Researcher: The target is UPF0235 protein KDJ68_12425 from a Rhodobiaceae bacterium, or possibly one domain of it. Its sequence is: MRLRVTPKAARDGVDGPQTLSDGSDVLAVRVRAVADKGAANKAVAQLVAKWLGVAPSTVEVARGTTSRVKILTVAGTPGDLAATLCERSSLPA

The starting design is a 94-residue minibinder: NNNKKKENKKERRNLLRWISILYQSLSPVVEGVKKKTSKISKKSLKAILKALERLRRVLRRLRAEDDDDDEPRIKFQEKQVKSDIKIAKRILAQ

Here is the predicted structure of the unmutated complex.
Amino acid sequence: MRLRVTPKAARDGVDGPQTLSDGSDVLAVRVRAVADKGAANKAVAQLVAKWLGVAPSTVEVARGTTSRVKILTVAGTPGDLAATLCERSSLPA
Amino acid sequence: NNNKKKENKKERRNLLRWISILYQSLSPVVEGVKKKTSKISKKSLKAILKALERLRRVLRRLRAEDDDDDEPRIKFQEKQVKSDIKIAKRILAQ
């Protein structure tokens, strides 16, 4: 799952989908953590874990560890994760 | 009513972004099962199929409401989702 991360925000939060200038679609998130790559990556993984209702240890930044555009992986039951993602998206049934 | 049409158009684009993000998460799972580089339970694959079918239903609705600006994107995403649905159904029928 591709994210755009804004560090040093007033609050952690998932802002929703966004289209970047290159046409790619990302989930926009904000974290209070500073731009230091270790702190920001940990904060993003914790935020996404809370948003999905999974343990923080199951969420990793797989790519873009030094970039504001990051790719996260979530370990777990793929079917349960798929159902949760659909619910968080508010897609009509 | 013109303001409602503008809000609906903005909502449609937002739904297309959500479909793209969800598909980014779903498609690699289907591909890994197809290539036998990952194994998941039949229960999980059925849940993924259900999610893909939900994406397809939303895409078909958006296509019916479409104007010229979004139609190529909707057709492309619909083709991708249909392909993965076919793969998942074939594997489940094994």
């Amino acid at each position: 799952m591709r994210l755009r991360v804004t560090p040093k925000a007033a609050r952690d939060g998932v802002d929703g989908p966004q289209t970047l200038s290159d046409g790619s679609d990302v989930l926009a998130v904000r974290v209070r953590a500073v731009a230091d790559k270790g702190a920001a990556n940990k904060a993003v993984a914790q935020l996404v874990a809370k948003w999905l209702g999974v343990a923080p240890s199951t969420v990793e930044v797989a790519r873009g560890t030094t970039s504001r555009v990051k790719i996260l992986t979530v370990a777990g039951t793929p079917g349960d994760l798929a159902a949760t993602l659909c619910e968080r998206s508010s897609l009509p049934a | 009513n013109n303001n409602k049409k503008k809000e609906n158009k903005k909502e449609r684009r937002n739904l297309l972004r959500w479909i793209s993000i969800l598909y980014q998460s779903l498609s690699p799972v289907v591909e890994g099962v197809k290539k036998k580089t990952s194994k998941i339970s039949k229960k999980s694959l059925k849940a993924i199929l259900k999610a893909l079918e939900r994406l397809r239903r939303v895409l078909r609705r958006l296509r019916a409401e479409d104007d010229d600006d979004d139609e190529p994107r909707i057709k492309f995403q619909e083709k991708q989702v249909k392909s993965d649905i076919k793969i998942a159904k074939r594997i489940l029928a094994q």

Where is the site?

Modeller: It spans target strand residues, including Pro17 to Thr19 and Asp25 to Leu27, a helical stretch from Pro78 to Ser89, and the tail from Leu91 to Ala93. The binder meets it with its first two helices. All structures here are computed, and every effect on binding comes from a calculated interface score rather than an experiment. Each trial makes substitutions in the best binder so far, the reference, and is compared with it.

Researcher: What does R57Q+R61K do?

Modeller: Its predicted effect is negative. On binder helix 2, Arg61 rests against the target's Pro92 and Arg57 grazes its Ala93. Neither replacement holds a steady contact, and binder Ser44 loses its hydrogen bond to the backbone of target Gly79. Which change matters is unclear.

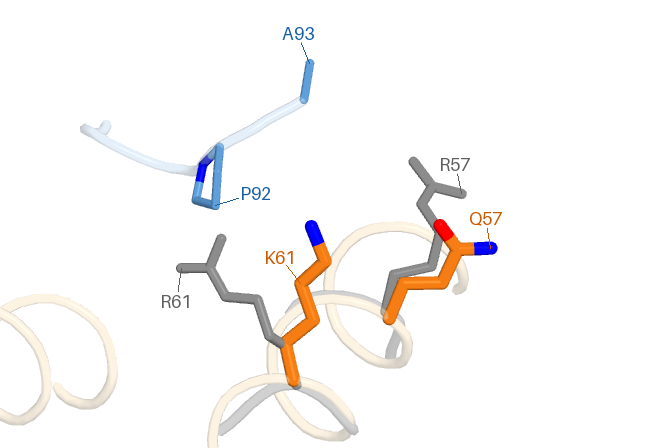
R57Q+R61K near target Pro92 and Ala93, with old side chains gray, new ones orange and target residues blue. Each close-up shows one of several predicted models, with close polar atoms joined by dashes; the text follows the consensus of the predictions, so the two can differ.

Researcher: And L22M+L26V, on helix 1?

Modeller: That is inferior by the score. Binder Leu22 lies against target Leu85, Cys86, Ser89 and Leu91, while methionine keeps only Leu85 and Cys86. The shorter Val26 hardly reaches the target's Ala82. Thinner hydrophobic packing is a plausible cause.

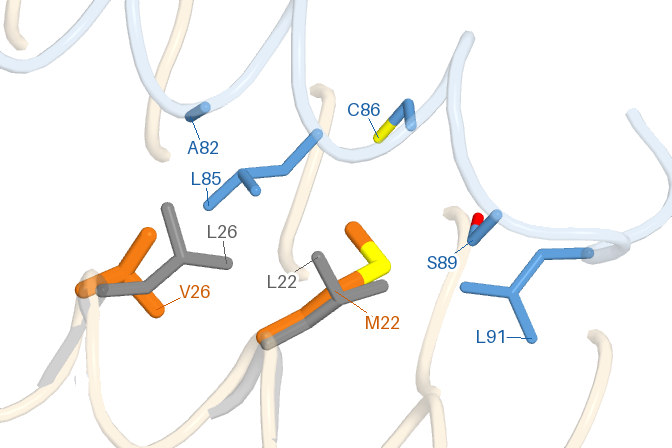
L22M+L26V with target Ala82, Leu85, Cys86, Ser89 and Leu91.

Researcher: How does I21L+I48E fare?

Modeller: It is far inferior by the score. Binder Leu21 keeps isoleucine's contacts with the target strands. On helix 2, Glu48 still meets target Pro78, but sets a charge against a nonpolar ring, and binder Ile40 and Ser44 lose their nearby contacts. That charge may be costly, though the trial does not isolate it.

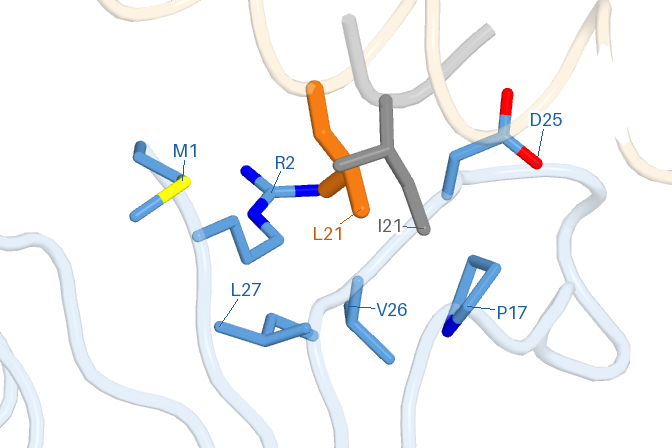
I21L among target Met1, Pro17, Asp25, Val26 and Leu27.

Researcher: What about R17H+S44Y?

Modeller: The predicted effect is strongly negative. Binder Arg17 lies along target Pro17, Gln18 and Asp25 and hydrogen bonds to Thr19, while binder Ser44 bonds to the target's Gly79 backbone. Histidine may lack the reach and tyrosine may be too bulky, but the variant cannot be placed reliably, so its contacts are unknown.

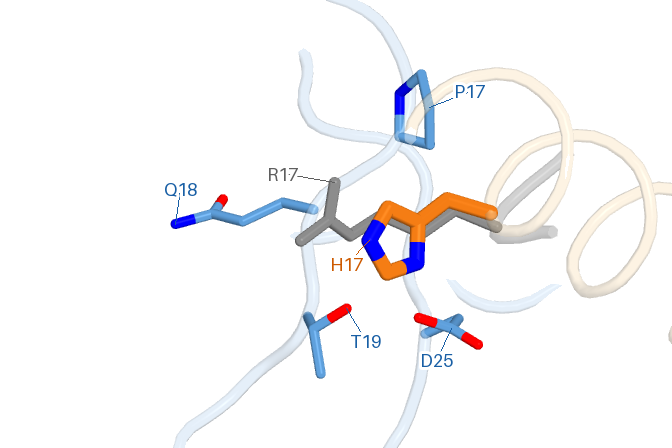
R17H beside target Pro17, Gln18, Thr19 and Asp25.

Researcher: What comes of I40E+R54H?

Modeller: The pair is inferior by the score. In a binder loop, Glu40 gives up isoleucine's packing against target Pro78. On helix 2, His54 keeps arginine's hydrogen bond to the target's Pro92 backbone, but loses the one to Leu91 and the packing with Cys86 and Ala93. New contacts elsewhere apparently do not compensate.

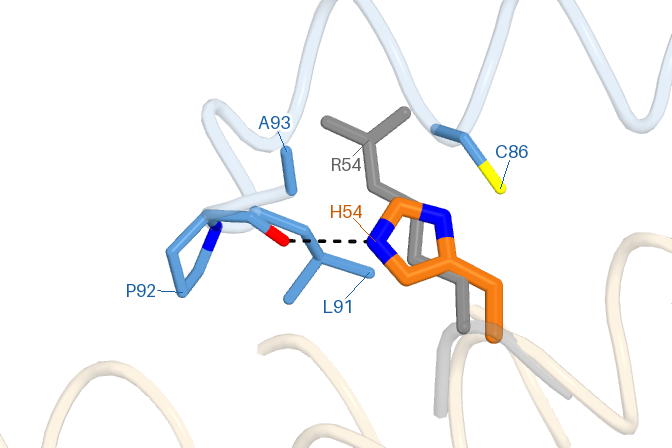
R54H with target Cys86, Leu91, Pro92 and Ala93.

Researcher: And I48D+R57Q?

Modeller: It has a large negative predicted effect. Binder Asp48 trades packing against target Pro78 for a hydrogen bond to Thr77, and binder Gln57 has no stable partner. Helix 1 also loses contacts at Arg17, Leu22 and Leu26. Both pairs with an acid at position 48 fare badly, suggesting that it suits a nonpolar side chain.

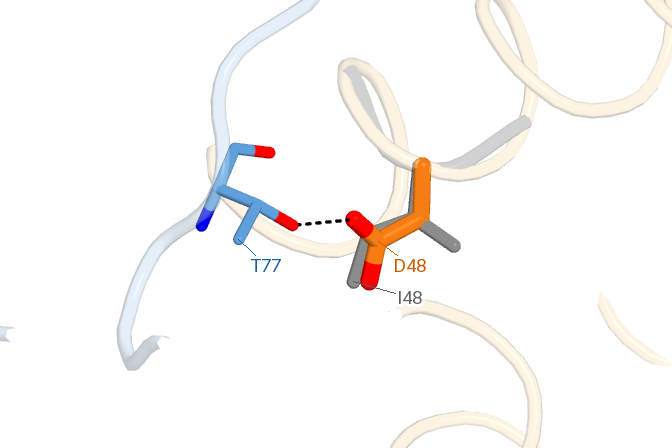
I48D near target Thr77, with the old binder laid onto the new pose.

Researcher: What happens with L22F+I40V?

Modeller: The predicted effect is negative. Binder Phe22 touches the same target residues as leucine, and binder Val40 still meets target Pro78. The contacts do not explain this result.

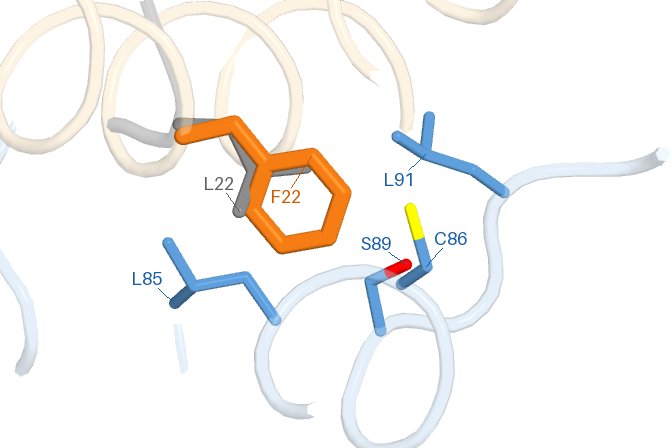
L22F against target Leu85, Cys86, Ser89 and Leu91.

Researcher: How about L15Q+R61I?

Modeller: It is superior by the score and becomes the reference. On helix 1, Leu15 only brushes target Leu91 and Pro92, whereas glutamine settles against Leu91, perhaps through its longer reach. Binder Ile61 gives up arginine's contact with target Pro92, so that contact seems dispensable, and binder Arg57 gains a hydrogen bond to the target's Ala93 backbone. Neither substitution can be credited alone.

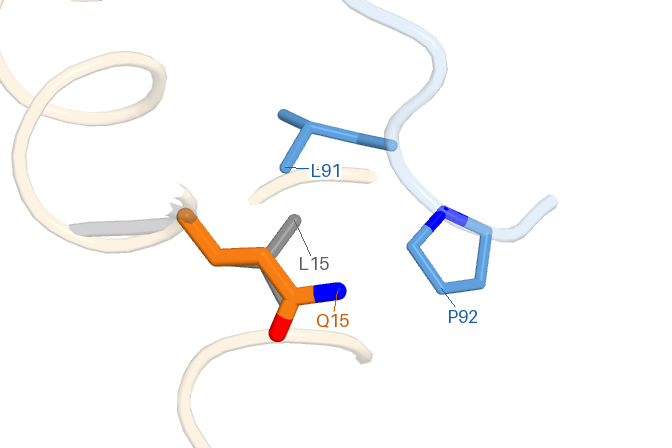
L15Q beside target Leu91 and Pro92.

Researcher: What does I19K+L26E do to that reference?

Modeller: The predicted effect is strongly negative. On helix 1, Ile19 covers target Leu91 and Leu26 covers target Ala82. The variant has no dependable placement. Burying charges against these nonpolar partners would probably cost them water without supplying a countercharge.

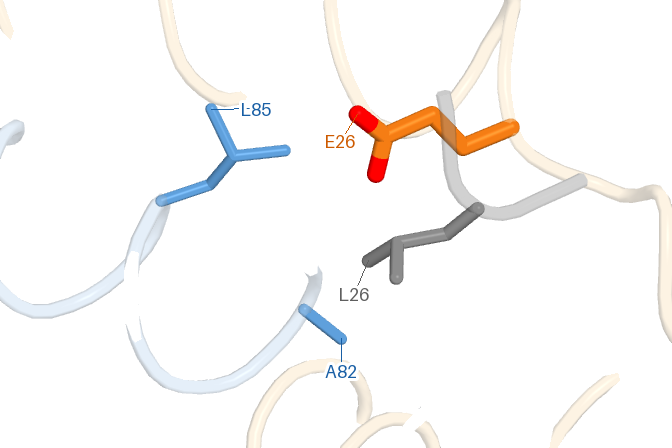
L26E near target Ala82 and Leu85, with the variant laid onto the earlier design's pose.

Researcher: And W18A+V58D?

Modeller: By the score it is far inferior. Binder Trp18 spans target Pro17, Leu27, Trp51, Ser89 and Leu91 and hydrogen bonds to the Ser89 backbone. Binder Val58 sits against target Leu91 and Pro92. No trustworthy arrangement emerges for the variant; presumably alanine leaves a cavity while aspartate brings charge to a hydrophobic patch.

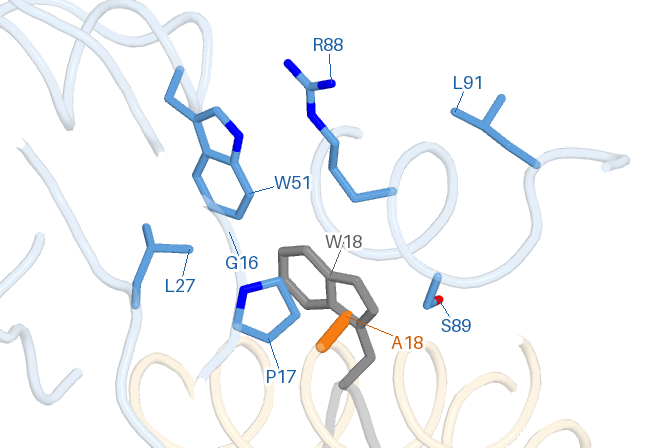
W18A among target Pro17, Leu27, Trp51, Ser89 and Leu91.

Researcher: What about A47S+A51K, on helix 2?

Modeller: That pair is inferior by the score. Binder Ser47 loses alanine's contact with target Gly79. Binder Ala51 only skims target Ala82 and Cys86, while lysine leans on Ala82 and Ala83. Helix 1 gains contacts with the target helix but loses some with the strands, which may reflect an unfavorable shift.

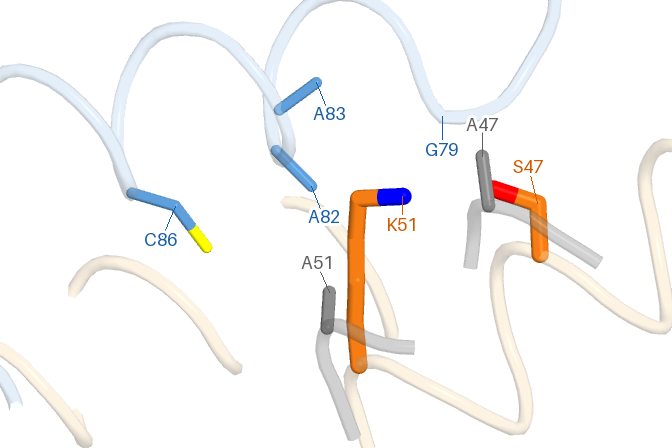
A47S+A51K with target Gly79, Ala82, Ala83 and Cys86.

Researcher: How does R17Q+W18E fare?

Modeller: Its predicted effect is large and negative. It removes both the binder arginine lying along the target strands and the tryptophan bridging strands and helix. The variant's position is too uncertain to assign contacts, but a small, charged glutamate is unlikely to replace a broad aromatic ring.

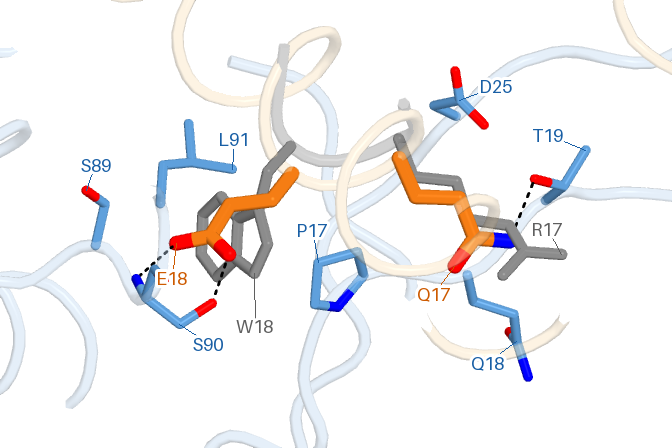
R17Q+W18E near target Pro17, Thr19, Asp25, Ser89 and Leu91.

Researcher: And A51V+D68P?

Modeller: The predicted effect is positive, and both substitutions join the reference. Binder Val51 packs against target Ala82 and Cys86, which alanine scarcely reaches, although binder Val29 and Arg57 lose contacts. Filling that gap is a plausible benefit. Binder loop position 68 has no lasting target contact before or after, but proline could contribute by stiffening the loop.

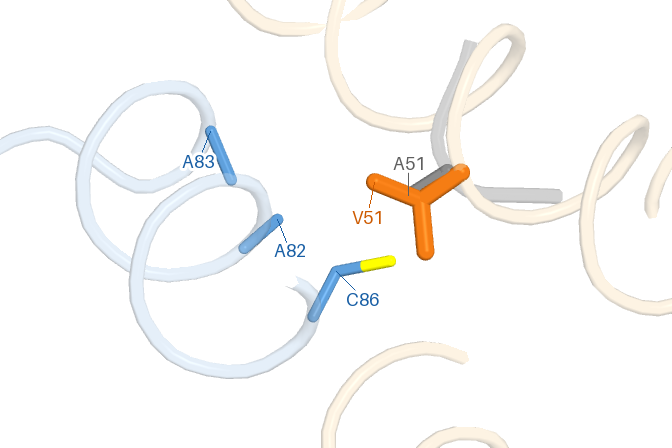
A51V beside target Ala82, Ala83 and Cys86.

Researcher: What comes of Q24N+V58A?

Modeller: It is inferior by the score. On helix 1, Asn24 loses glutamine's faint contact with target Arg2 and Asp25. Binder Ala58 keeps target Pro92 but no longer packs against Leu91. Either shortening could be responsible.

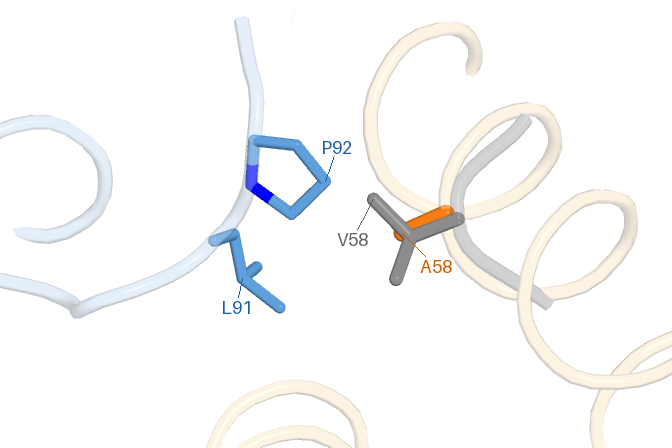
V58A next to target Leu91 and Pro92.

Researcher: What if the pair is A47K+V58A?

Modeller: The predicted effect is again negative. Binder Lys47 retains the contact with target Gly79 and adds a salt bridge to Asp80, but binder Ala58 now merely grazes target Leu91. Since both pairs share V58A, lost packing against the target's tail is a reasonable suspect.

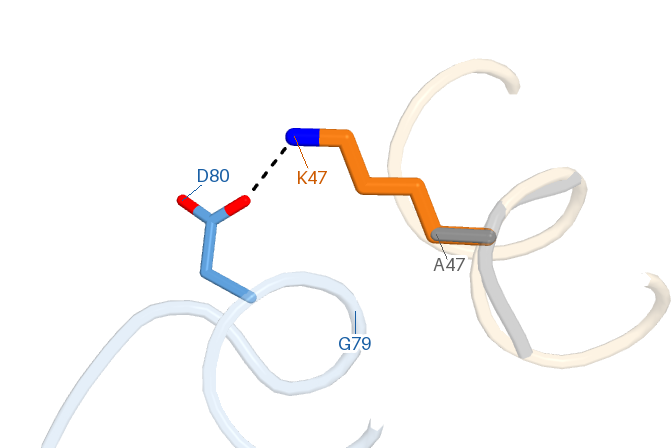
A47K with target Gly79 and Asp80.

Researcher: And I19V+A47K?

Modeller: It is about level by the score, so the reference stays. The salt bridge to target Asp80 forms again, while binder Val19 hardly reaches target Leu91 and binder Arg54 loses its hydrogen bond to target Pro92. Gains and losses may cancel, or all may be small.

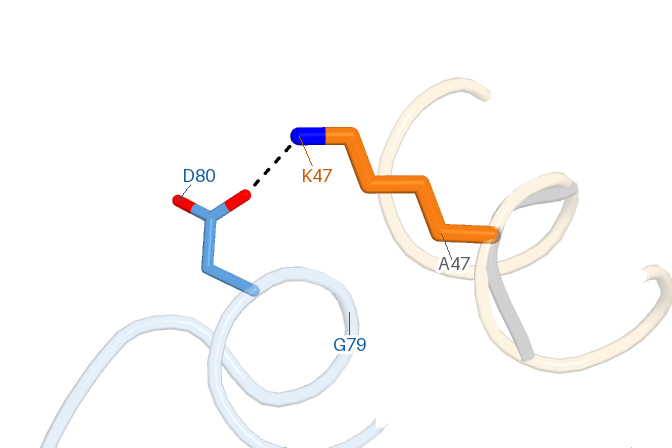
A47K beside target Gly79 and Asp80.

Researcher: What about A47K+K75I?

Modeller: The predicted effect is essentially neutral, leaving the reference unchanged. Position 75, on binder helix 3, makes no steady target contact with either side chain. Binder Lys47 again pairs with target Asp80, so the bridge seems to add little, perhaps because water competes for both charges.

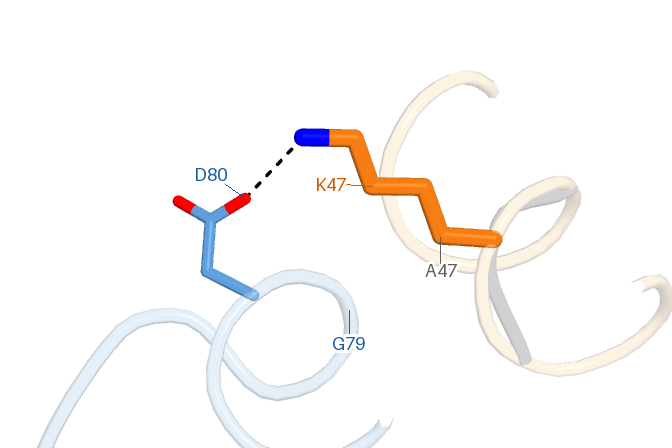
A47K near target Gly79 and Asp80.

Researcher: Which design is best overall?

Modeller: The one carrying L15Q+A51V+R61I+D68P, which is far superior to the start by the score and has a confidently predicted interface. Its sequence is: NNNKKKENKKERRNQLRWISILYQSLSPVVEGVKKKTSKISKKSLKAILKVLERLRRVLRILRAEDDPDDEPRIKFQEKQVKSDIKIAKRILAQ

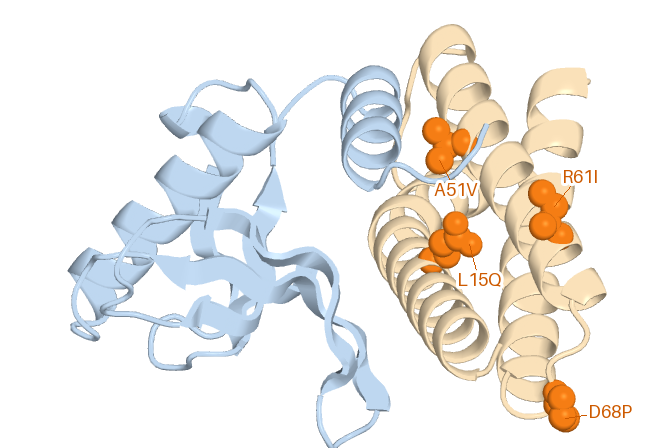
The whole final complex, with the target pale blue, the binder pale orange and side chains that differ from the start as orange spheres.

Researcher: What does this target want from a binder?

Modeller: The substitutions come in pairs, so preferences at single positions are inferences. On binder helix 1, the predictions favor a hydrophobic face: a large aromatic at Trp18 between the target's strands and helix, with aliphatic Ile19, Ile21, Leu22 and Leu26 alongside. Binder Arg17 and Ser20 supply hydrogen bonds to target Thr19 and Asp25.

Further along the binder, they favor nonpolar Ile40 and Ile48 against target Pro78, small Ser44 by target Gly79, and compact Val51 against target Ala82 and Cys86. At the target's tail, they favor binder Arg54 for its long reach to the backbone and Val58 for packing. Binder Gln15 and Ile61 are favored together, as are Val51 and Pro68.

The predictions disfavor pairs that put charges at the binder's hydrophobic positions 18, 19, 26, 40, 48, 51 or 58, shorten Leu26 or Val58, swap Leu22 for methionine or phenylalanine, or replace Arg17 or Arg54 with shorter side chains. An added salt bridge to target Asp80 brings no evident predicted gain, so preserving close nonpolar packing comes first.